How does a protein grip a surface that mixes carboxylates with hydrocarbon? This site on a bacterial glyoxalase offers acidic and amide groups, which need polar partners to replace the water they lose, alongside nonpolar side chains that suit close packing. The binder is a nanobody, with three variable loops (CDR1, CDR2 and CDR3) to meet both demands.

Target: MTATYMHIGIPITEKKPNMIYNEAMKFWVSNVDDYDYKVEYLKFEEGTPFPEELHRRWHVAYAVDDLDRYVDDADRVICDPMDAGPGVRLAFVEKDGAVIELYEDKN

Starting nanobody: EVQLVESGGGLVQPGGSLRLSCAASGFTFSSYWMSWVRQAPGKGLEWIGRIATRGSTDYNPSLKSLVTISRDNSKNTLYLQMNSLRAEDTATYYCARYTRYFFSDDPDDLNGLDYWGQGTTVTVSS

Backbone model:
């Protein structure tokens, strides 16, 4: 199993410039390359499927080769695996006190 | 800083073939879906297709028989092979990168493209 660091995700309540809206999941996301420190801001909107916990806790994101194995290994599941695009899934878990985004792209 | 630099454009005869390249730098190329888009003189943007991180492709149905998109992740390079070129294929061809978390079912949706190259011009003329 391999996991590759992607970014640190920071939930916010006020939109930042140049965010892109994901209509299916009802959240805004910034581009890591727009910021010197390569962080990713998220703003969740009403009706989002993401649990409230993710609206207030920072996370670290990893691209993984086997999402289900990492989810099984976690201490707690915050957001069950969900479809995030064609052949793309994501999940949020807690492991050793950290909130981890798991991102799987089979394409 | 993210950079995308297209090359390989030029003058080609009708019926000819051409391969365009896009050199990527300033980001982890292998982690991003990529796209080719073109703009004929005086016209709007036309999406050609996209390629996922491991090579899965989707194409504009009207161009599918004429184009092939490929990538070499070890060289940080995106390619567009064009065959049986026609005068209407005269355009500026752009390499573009998808943002992560794009969730549109419509591959023609350009809203997910966050960085674009400056383009390379292809002229199809006798």
């Amino acid at each position: 199993m391999t996991a590759t660091y992607m970014h640190i995700g920071i939930p916010i309540t006020e939109k930042k410039p140049n965010m892109i809206y994901n209509e299916a999941m009802k959240f805004w996301v910034s581009n890591v390359d727009d910021y010197d420190y390569k962080v990713e801001y998220l703003k969740f909107e009403e009706g989002t499927p993401f649990p409230e916990e993710l609206h207030r806790r920072w996370h670290v994101a990893y691209a993984v080769d086997d999402l289900d194995r990492y989810v099984d290994d976690a201490d707690r599941v915050i957001c069950d695996p969900m479809d995030a695009g064609p052949g793309v899934r994501l999940a949020f878990v807690e492991k050793d006190g950290a909130v981890i985004e798991l991102y799987e792209d089979k394409n | 800083e993210v950079q995308l630099v297209e090359s390989g454009g030029g003058l080609v005869q009708p019926g000819g073939s051409l391969r365009l390249s896009c050199a990527a730098s300033g980001f982890t190329f292998s982690s991003y879906w990529m796209s080719w888009v073109r703009q004929a003189p005086g016209k709007g943007l036309e999406w050609i297709g996209r390629i996922a991180t491991r090579g899965s492709t989707d194409y504009n149905p009207s161009l599918k028989s004429l184009v092939t998109i490929s990538r070499d992740n070890s060289k940080n390079t995106l390619y567009l092979q064009m065959n049986s070129l026609r005068a209407e294929d005269t355009a500026t061809y752009y390499c573009a990168r998808y943002t992560r978390y794009f969730f549109s079912d419509d591959p023609d949706d350009l809203n997910g493209l966050d960085y674009w190259g400056q383009g390379t011009t292809v002229t199809v003329s006798s």

Numbering is sequential along each chain and follows no antibody scheme. All structures, and all judgments of whether binding rises, falls or holds, are computed rather than measured. Each candidate makes replacements in the incumbent, the best nanobody so far, and displaces it only if superior.

## Candidate 1

What does Arg50Leu/Ser56Ala do in CDR2? Predicted binding is unchanged. Arg50 only grazes target Pro86, and leucine finds no lasting contact, while alanine loosens the packing of Ser56 against target Asn107. Neither polar side chain seems to contribute much.

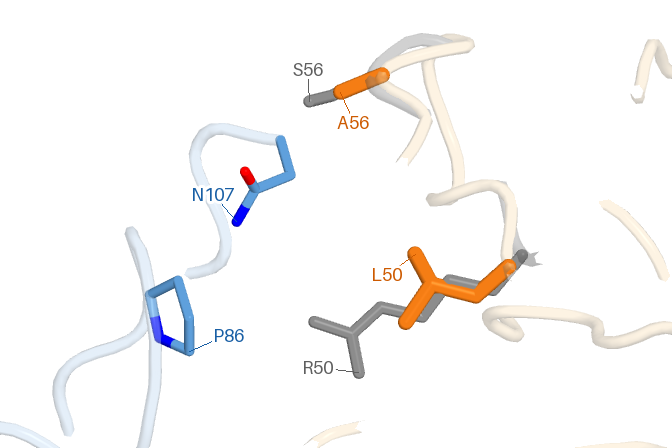
Arg50Leu/Ser56Ala near target Pro86 and Asn107, with old side chains gray, new ones orange and target residues blue. Only one of the repeated predictions is pictured each time, with dashes for its possible hydrogen bonds; only those that persist from model to model count as bonds in the text.

## Candidate 2

How does Trp33Pro fare in CDR1? It is predicted to weaken binding. Tryptophan lies against target Pro86 and Asn107 and hydrogen-bonds to target Asp105. Proline has neither the broad ring nor the donor, and may distort the backbone, though the variant cannot be placed reliably.

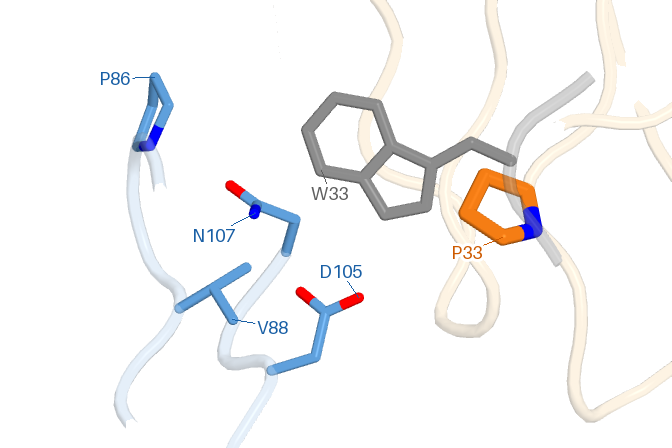
Trp33Pro beside target Pro86, Asp105 and Asn107.

## Candidate 3

What if Ser56Tyr puts a ring in CDR2? The result is level by the score. Both side chains rest against target Asn107, so the added bulk finds no new partner.

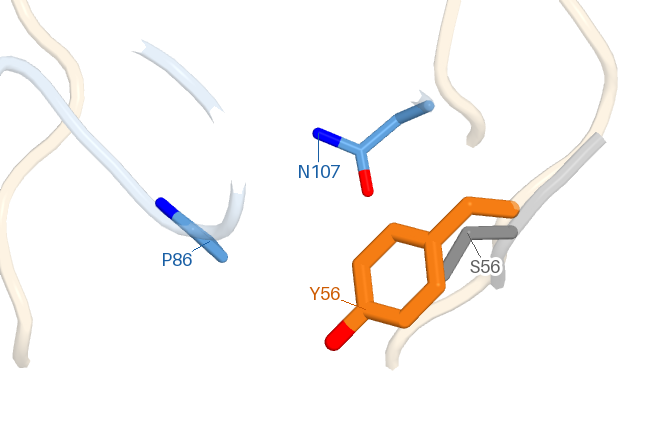
Ser56Tyr with target Pro86 and Asn107.

## Candidate 4

What follows from Tyr101Ile/Phe103Val in CDR3? The predicted effect is neutral. Tyr101 packs broadly and hydrogen-bonds to target Glu101, whereas isoleucine keeps only target Phe27. Position 103 trades target Asn22, Met25, Phe27 and Ala84 for Ile20. Binder Phe102 may compensate, gaining target Gly85 and Pro86 and a backbone hydrogen bond to target Asn22.

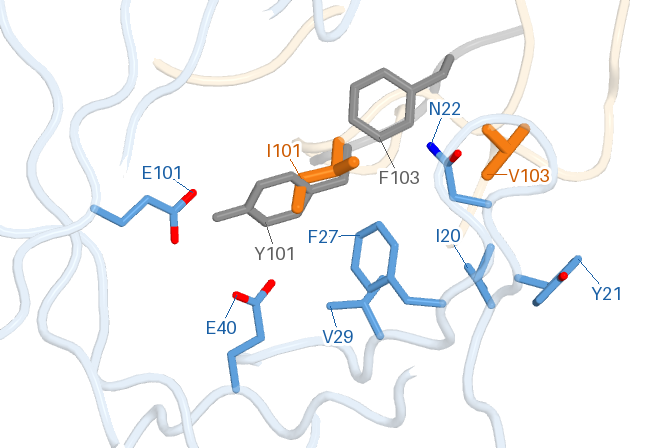
Tyr101Ile/Phe103Val among target Ile20, Asn22, Phe27 and Glu101.

## Candidate 5

How does Thr53Pro/Arg54Lys in CDR2 compare? It is superior by the score and becomes the incumbent. Position 53 remains peripheral, and lysine keeps arginine's packing against target Asn107 without its backbone hydrogen bond. The nanobody shifts, so that its Phe27 and Thr28 engage target Asp33 in place of its Val2 and Arg97. Proline may stiffen the loop, but neither replacement can be credited alone.

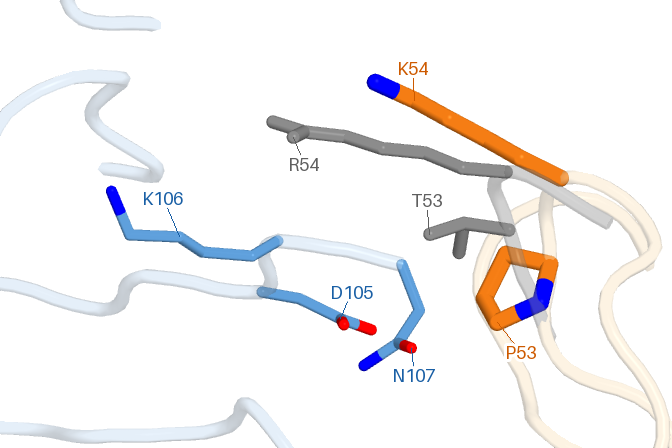
Thr53Pro/Arg54Lys by target Asp105, Lys106 and Asn107.

## Candidate 6

What comes of Phe27Thr/Tyr101Thr, in CDR1 and CDR3? Binding is predicted to hold steady. Thr27 hydrogen-bonds to target Asp33, where phenylalanine only packs. Thr101 meets target Val29, giving up target Leu90, Tyr103 and Glu101. Binder Arg97 recovers its salt bridge to target Asp33, perhaps offsetting those losses.

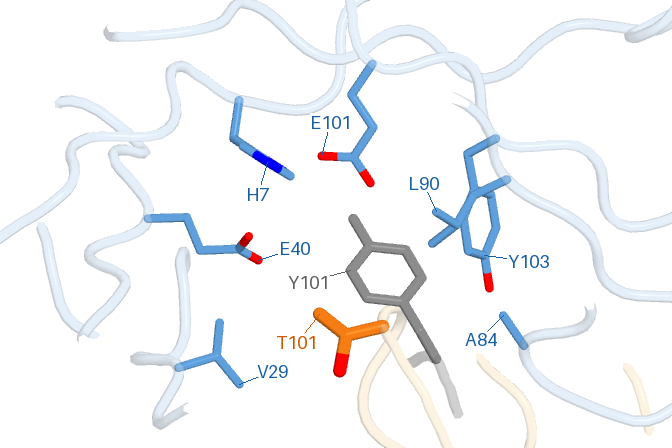
Tyr101Thr amid target Val29, Leu90, Glu101 and Tyr103.

## Candidate 7

What is the effect of Phe102Leu in CDR3? The predicted effect is negative. Phenylalanine nestles among target Met25, Phe50, Met82, Ala84 and Leu90. Leucine keeps the backbone hydrogen bond to target Ala84 but loses that packing as the pose moves. This nonpolar patch probably prefers the larger, flatter ring.

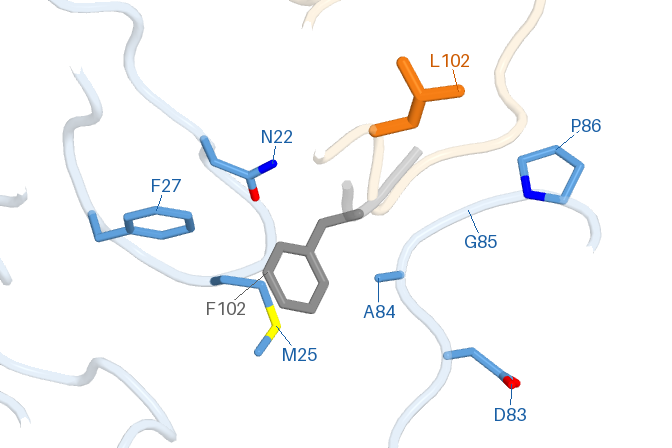
Phe102Leu near target Asn22, Met25 and Ala84.

## Candidate 8

How does Arg100Tyr/Tyr115Arg in CDR3 rank? It is inferior by the score. Tyr100 retains target Met6 but loses target Tyr103, while Arg115 exchanges packing against target Ile20 for a salt bridge with target Asp34. The new charge pair, competing with water, may not repay the lost packing.

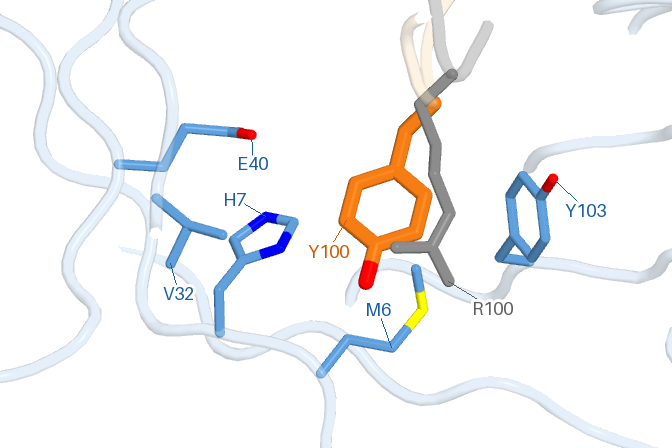
Arg100Tyr beside target Met6 and Tyr103.

## Candidate 9

What happens with Trp33Arg/Phe102Ser, in CDR1 and CDR3? The pair is predicted to weaken binding greatly. No dependable pose emerges, but one lost ring had covered target Pro86 and the other the patch around target Met25. Earlier single replacements suggest that both losses matter.

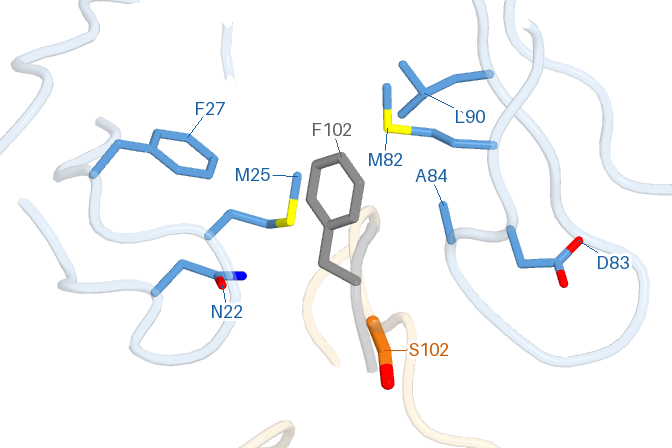
Phe102Ser, laid onto the incumbent's pose, near target Met25, Met82 and Leu90.

## Candidate 10

Where does Lys54Arg/Ser56Pro in CDR2 stand? It ties with the incumbent by the score. Arginine adds hydrogen bonds to the backbone of target Lys106 and Asn107, while proline, like serine, only brushes the latter. This hints that lysine itself is not essential at position 54.

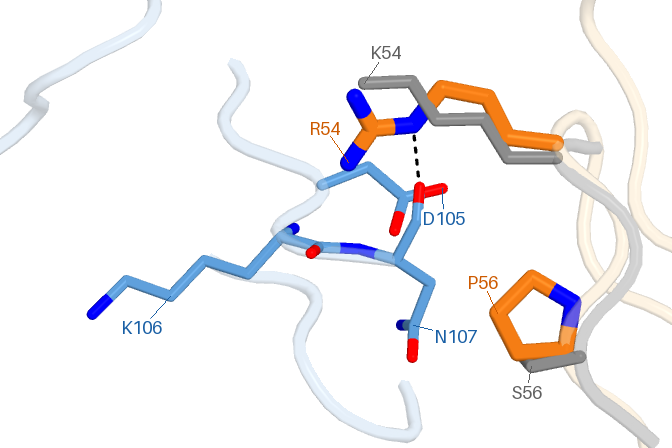
Lys54Arg/Ser56Pro alongside target Lys106 and Asn107.

## Candidate 11

What about Gly26Pro/Phe103Tyr, in CDR1 and CDR3? The predicted effect is strongly negative. Proline loses glycine's faint contact with target Asn31 and Asp33, the ring at 103 slides from target Gly85 and Pro86 to Ala84 and Gly85, and the pose changes. A restricted backbone or a poorly accommodated hydroxyl could be responsible; the contacts do not settle it.

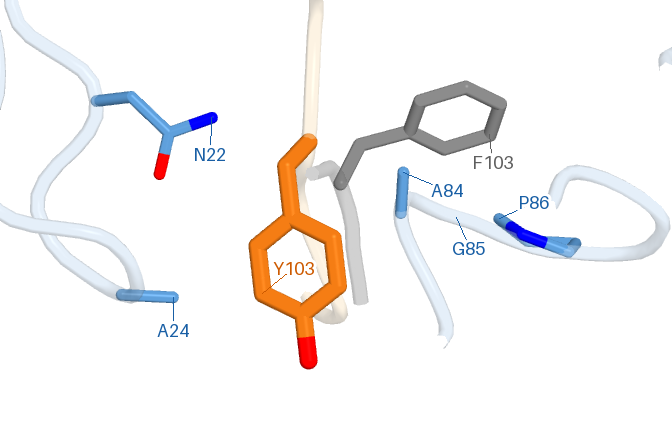
Phe103Tyr by target Ala84, Gly85 and Pro86.

## Candidate 12

How does Trp33Asn/Phe103Leu perform in the same loops? It is far inferior by the score, and its placement is uncertain. Both original rings touch target Pro86, and smaller side chains presumably cannot supply the same surface.

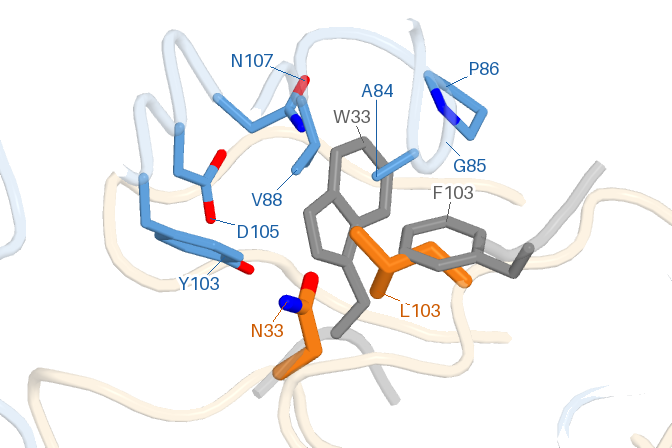
Trp33Asn/Phe103Leu around target Gly85, Pro86 and Asp105.

## Candidate 13

What does Ala52Tyr do in CDR2? It is predicted to strengthen binding and is carried forward. Tyrosine, like alanine, lies against target Asn107, but the nanobody resettles: its Trp33 reaches target Val88, its Pro53 meets target Asn107, and its Val2 takes over from CDR1 at target Asp33. The benefit may come from this wider adjustment.

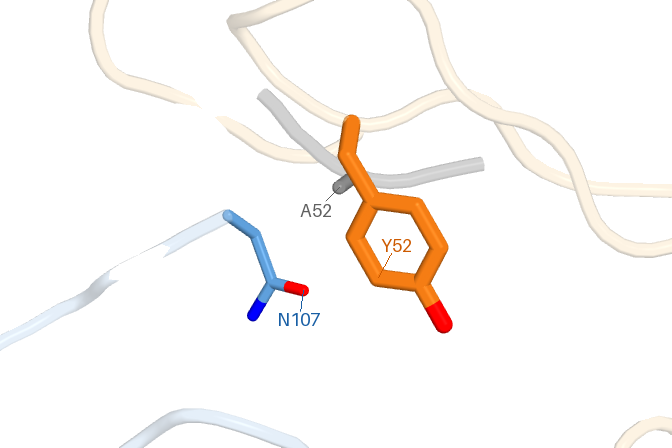
Ala52Tyr next to target Asn107.

## Candidate 14

What results from Arg97Asn/Tyr101Leu in CDR3? The predicted effect is sharply negative. Short, neutral asparagine loses arginine's salt bridge to target Asp33 and hydrogen bond to target Asn31. In a shifted pose, leucine keeps only target Glu40 of tyrosine's partners. Since earlier pairs tolerate losing Tyr101, suspicion falls on position 97, without proof.

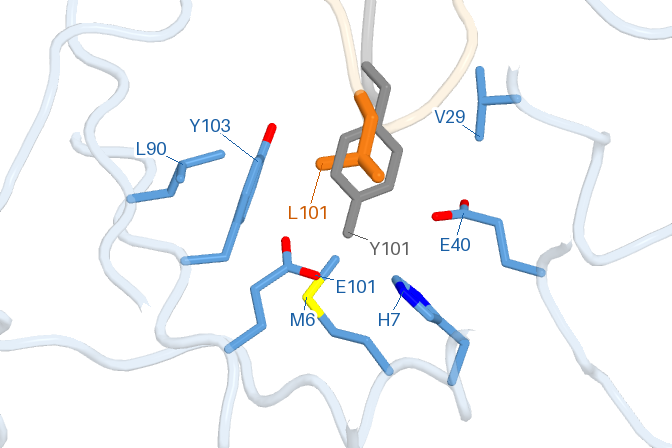
Tyr101Leu among target His7, Glu40, Glu101 and Tyr103.

## Candidate 15

How does Trp33Phe/Lys54Arg, in CDR1 and CDR2, compare? It is inferior by the score. Phenylalanine still covers target Pro86 and Val88 but cannot donate a hydrogen bond to target Asp105. Arginine holds target Asn107 but releases Lys106, and binder Arg97 loses its salt bridge as the pose moves. With arginine previously tolerated at 54, the missing indole donor is the likelier cause.

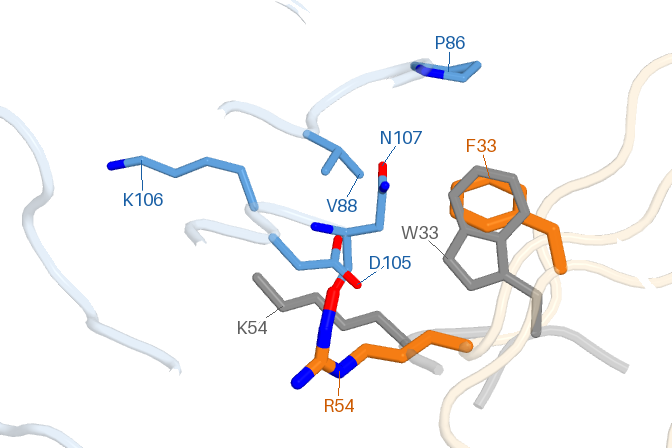
Trp33Phe/Lys54Arg with target Pro86, Asp105 and Asn107.

## Candidate 16

What follows Tyr52Ser/Phe103Ile, in CDR2 and CDR3? The pair is predicted to weaken binding severely. Serine adds a hydrogen bond to the backbone of target Asn107, but isoleucine makes only glancing contact where phenylalanine covers target Ala84, Gly85, Val88 and Tyr103. Binder Trp33 also leaves target Pro86 and Val88. Lost packing plausibly outweighs the new bond.

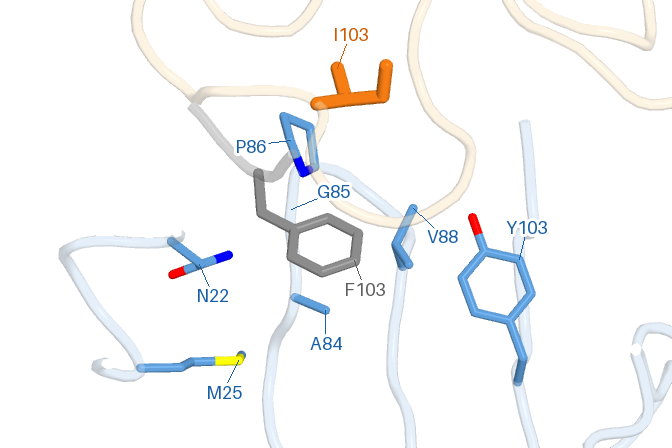
Phe103Ile near target Ala84, Gly85, Val88 and Tyr103.

## Candidate 17

What does Tyr52Thr/Tyr98His bring to the same loops? The predicted effect is positive, and both replacements are kept. Threonine preserves packing against target Asn107 and hydrogen-bonds to its backbone. Binder Tyr101 gains target Leu90, and binder Phe102 gains target Gly85. Neither residue at 98 has a lasting target contact, but histidine could act indirectly, so the credit cannot be divided.

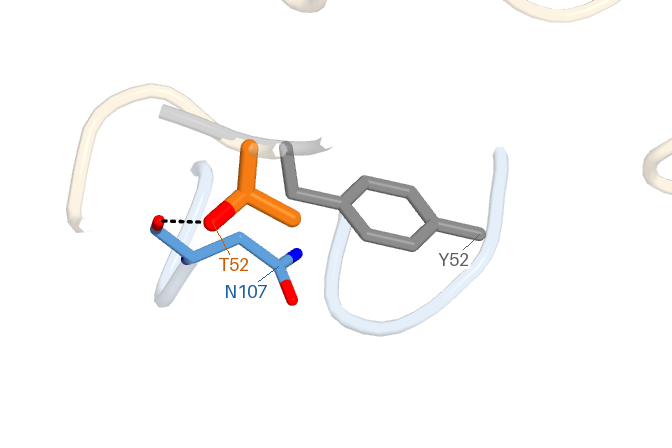
Tyr52Thr beside target Asn107.

## What the target wants

Candidate 17 is the best design, far superior to the start by the score and with a confidently predicted interface. It carries Ala52Thr/Thr53Pro/Arg54Lys/Tyr98His.

Final nanobody: EVQLVESGGGLVQPGGSLRLSCAASGFTFSSYWMSWVRQAPGKGLEWIGRITPKGSTDYNPSLKSLVTISRDNSKNTLYLQMNSLRAEDTATYYCARHTRYFFSDDPDDLNGLDYWGQGTTVTVSS

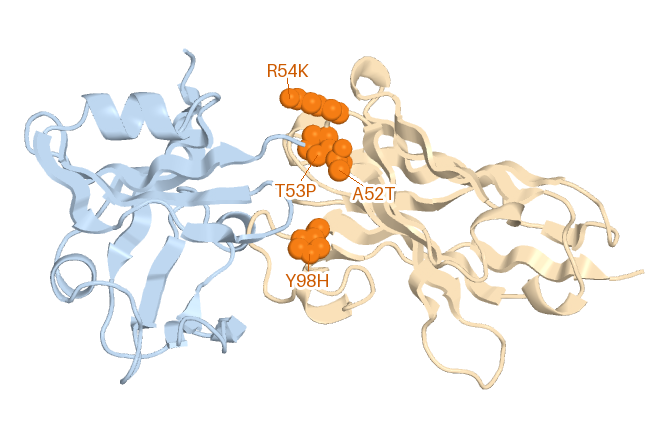
The final complex, with the target pale blue, the binder pale orange and side chains that differ from the start as orange spheres.

The predictions favor aromatic packing supported by well-placed polar groups. Binder position 33 wants tryptophan, which both covers target Pro86 and donates to target Asp105. Phenylalanines at binder 102 and 103 suit the nonpolar surface, finally around target Val88 and Ile20. In CDR2, Thr52, Pro53 and Lys54 gather around target Asn107. Binder Arg97 supplies a positive charge for target Asp33, although one improved design does without that bridge.

Binder positions 50 and 56 appear permissive, and Tyr101, despite its many contacts, is replaceable in some combinations. The predictions argue against replacing Trp33 or shrinking Phe102. They also counsel caution with Arg97 and Phe103, both tested only in pairs, and with trading established packing for a new hydrogen bond or salt bridge.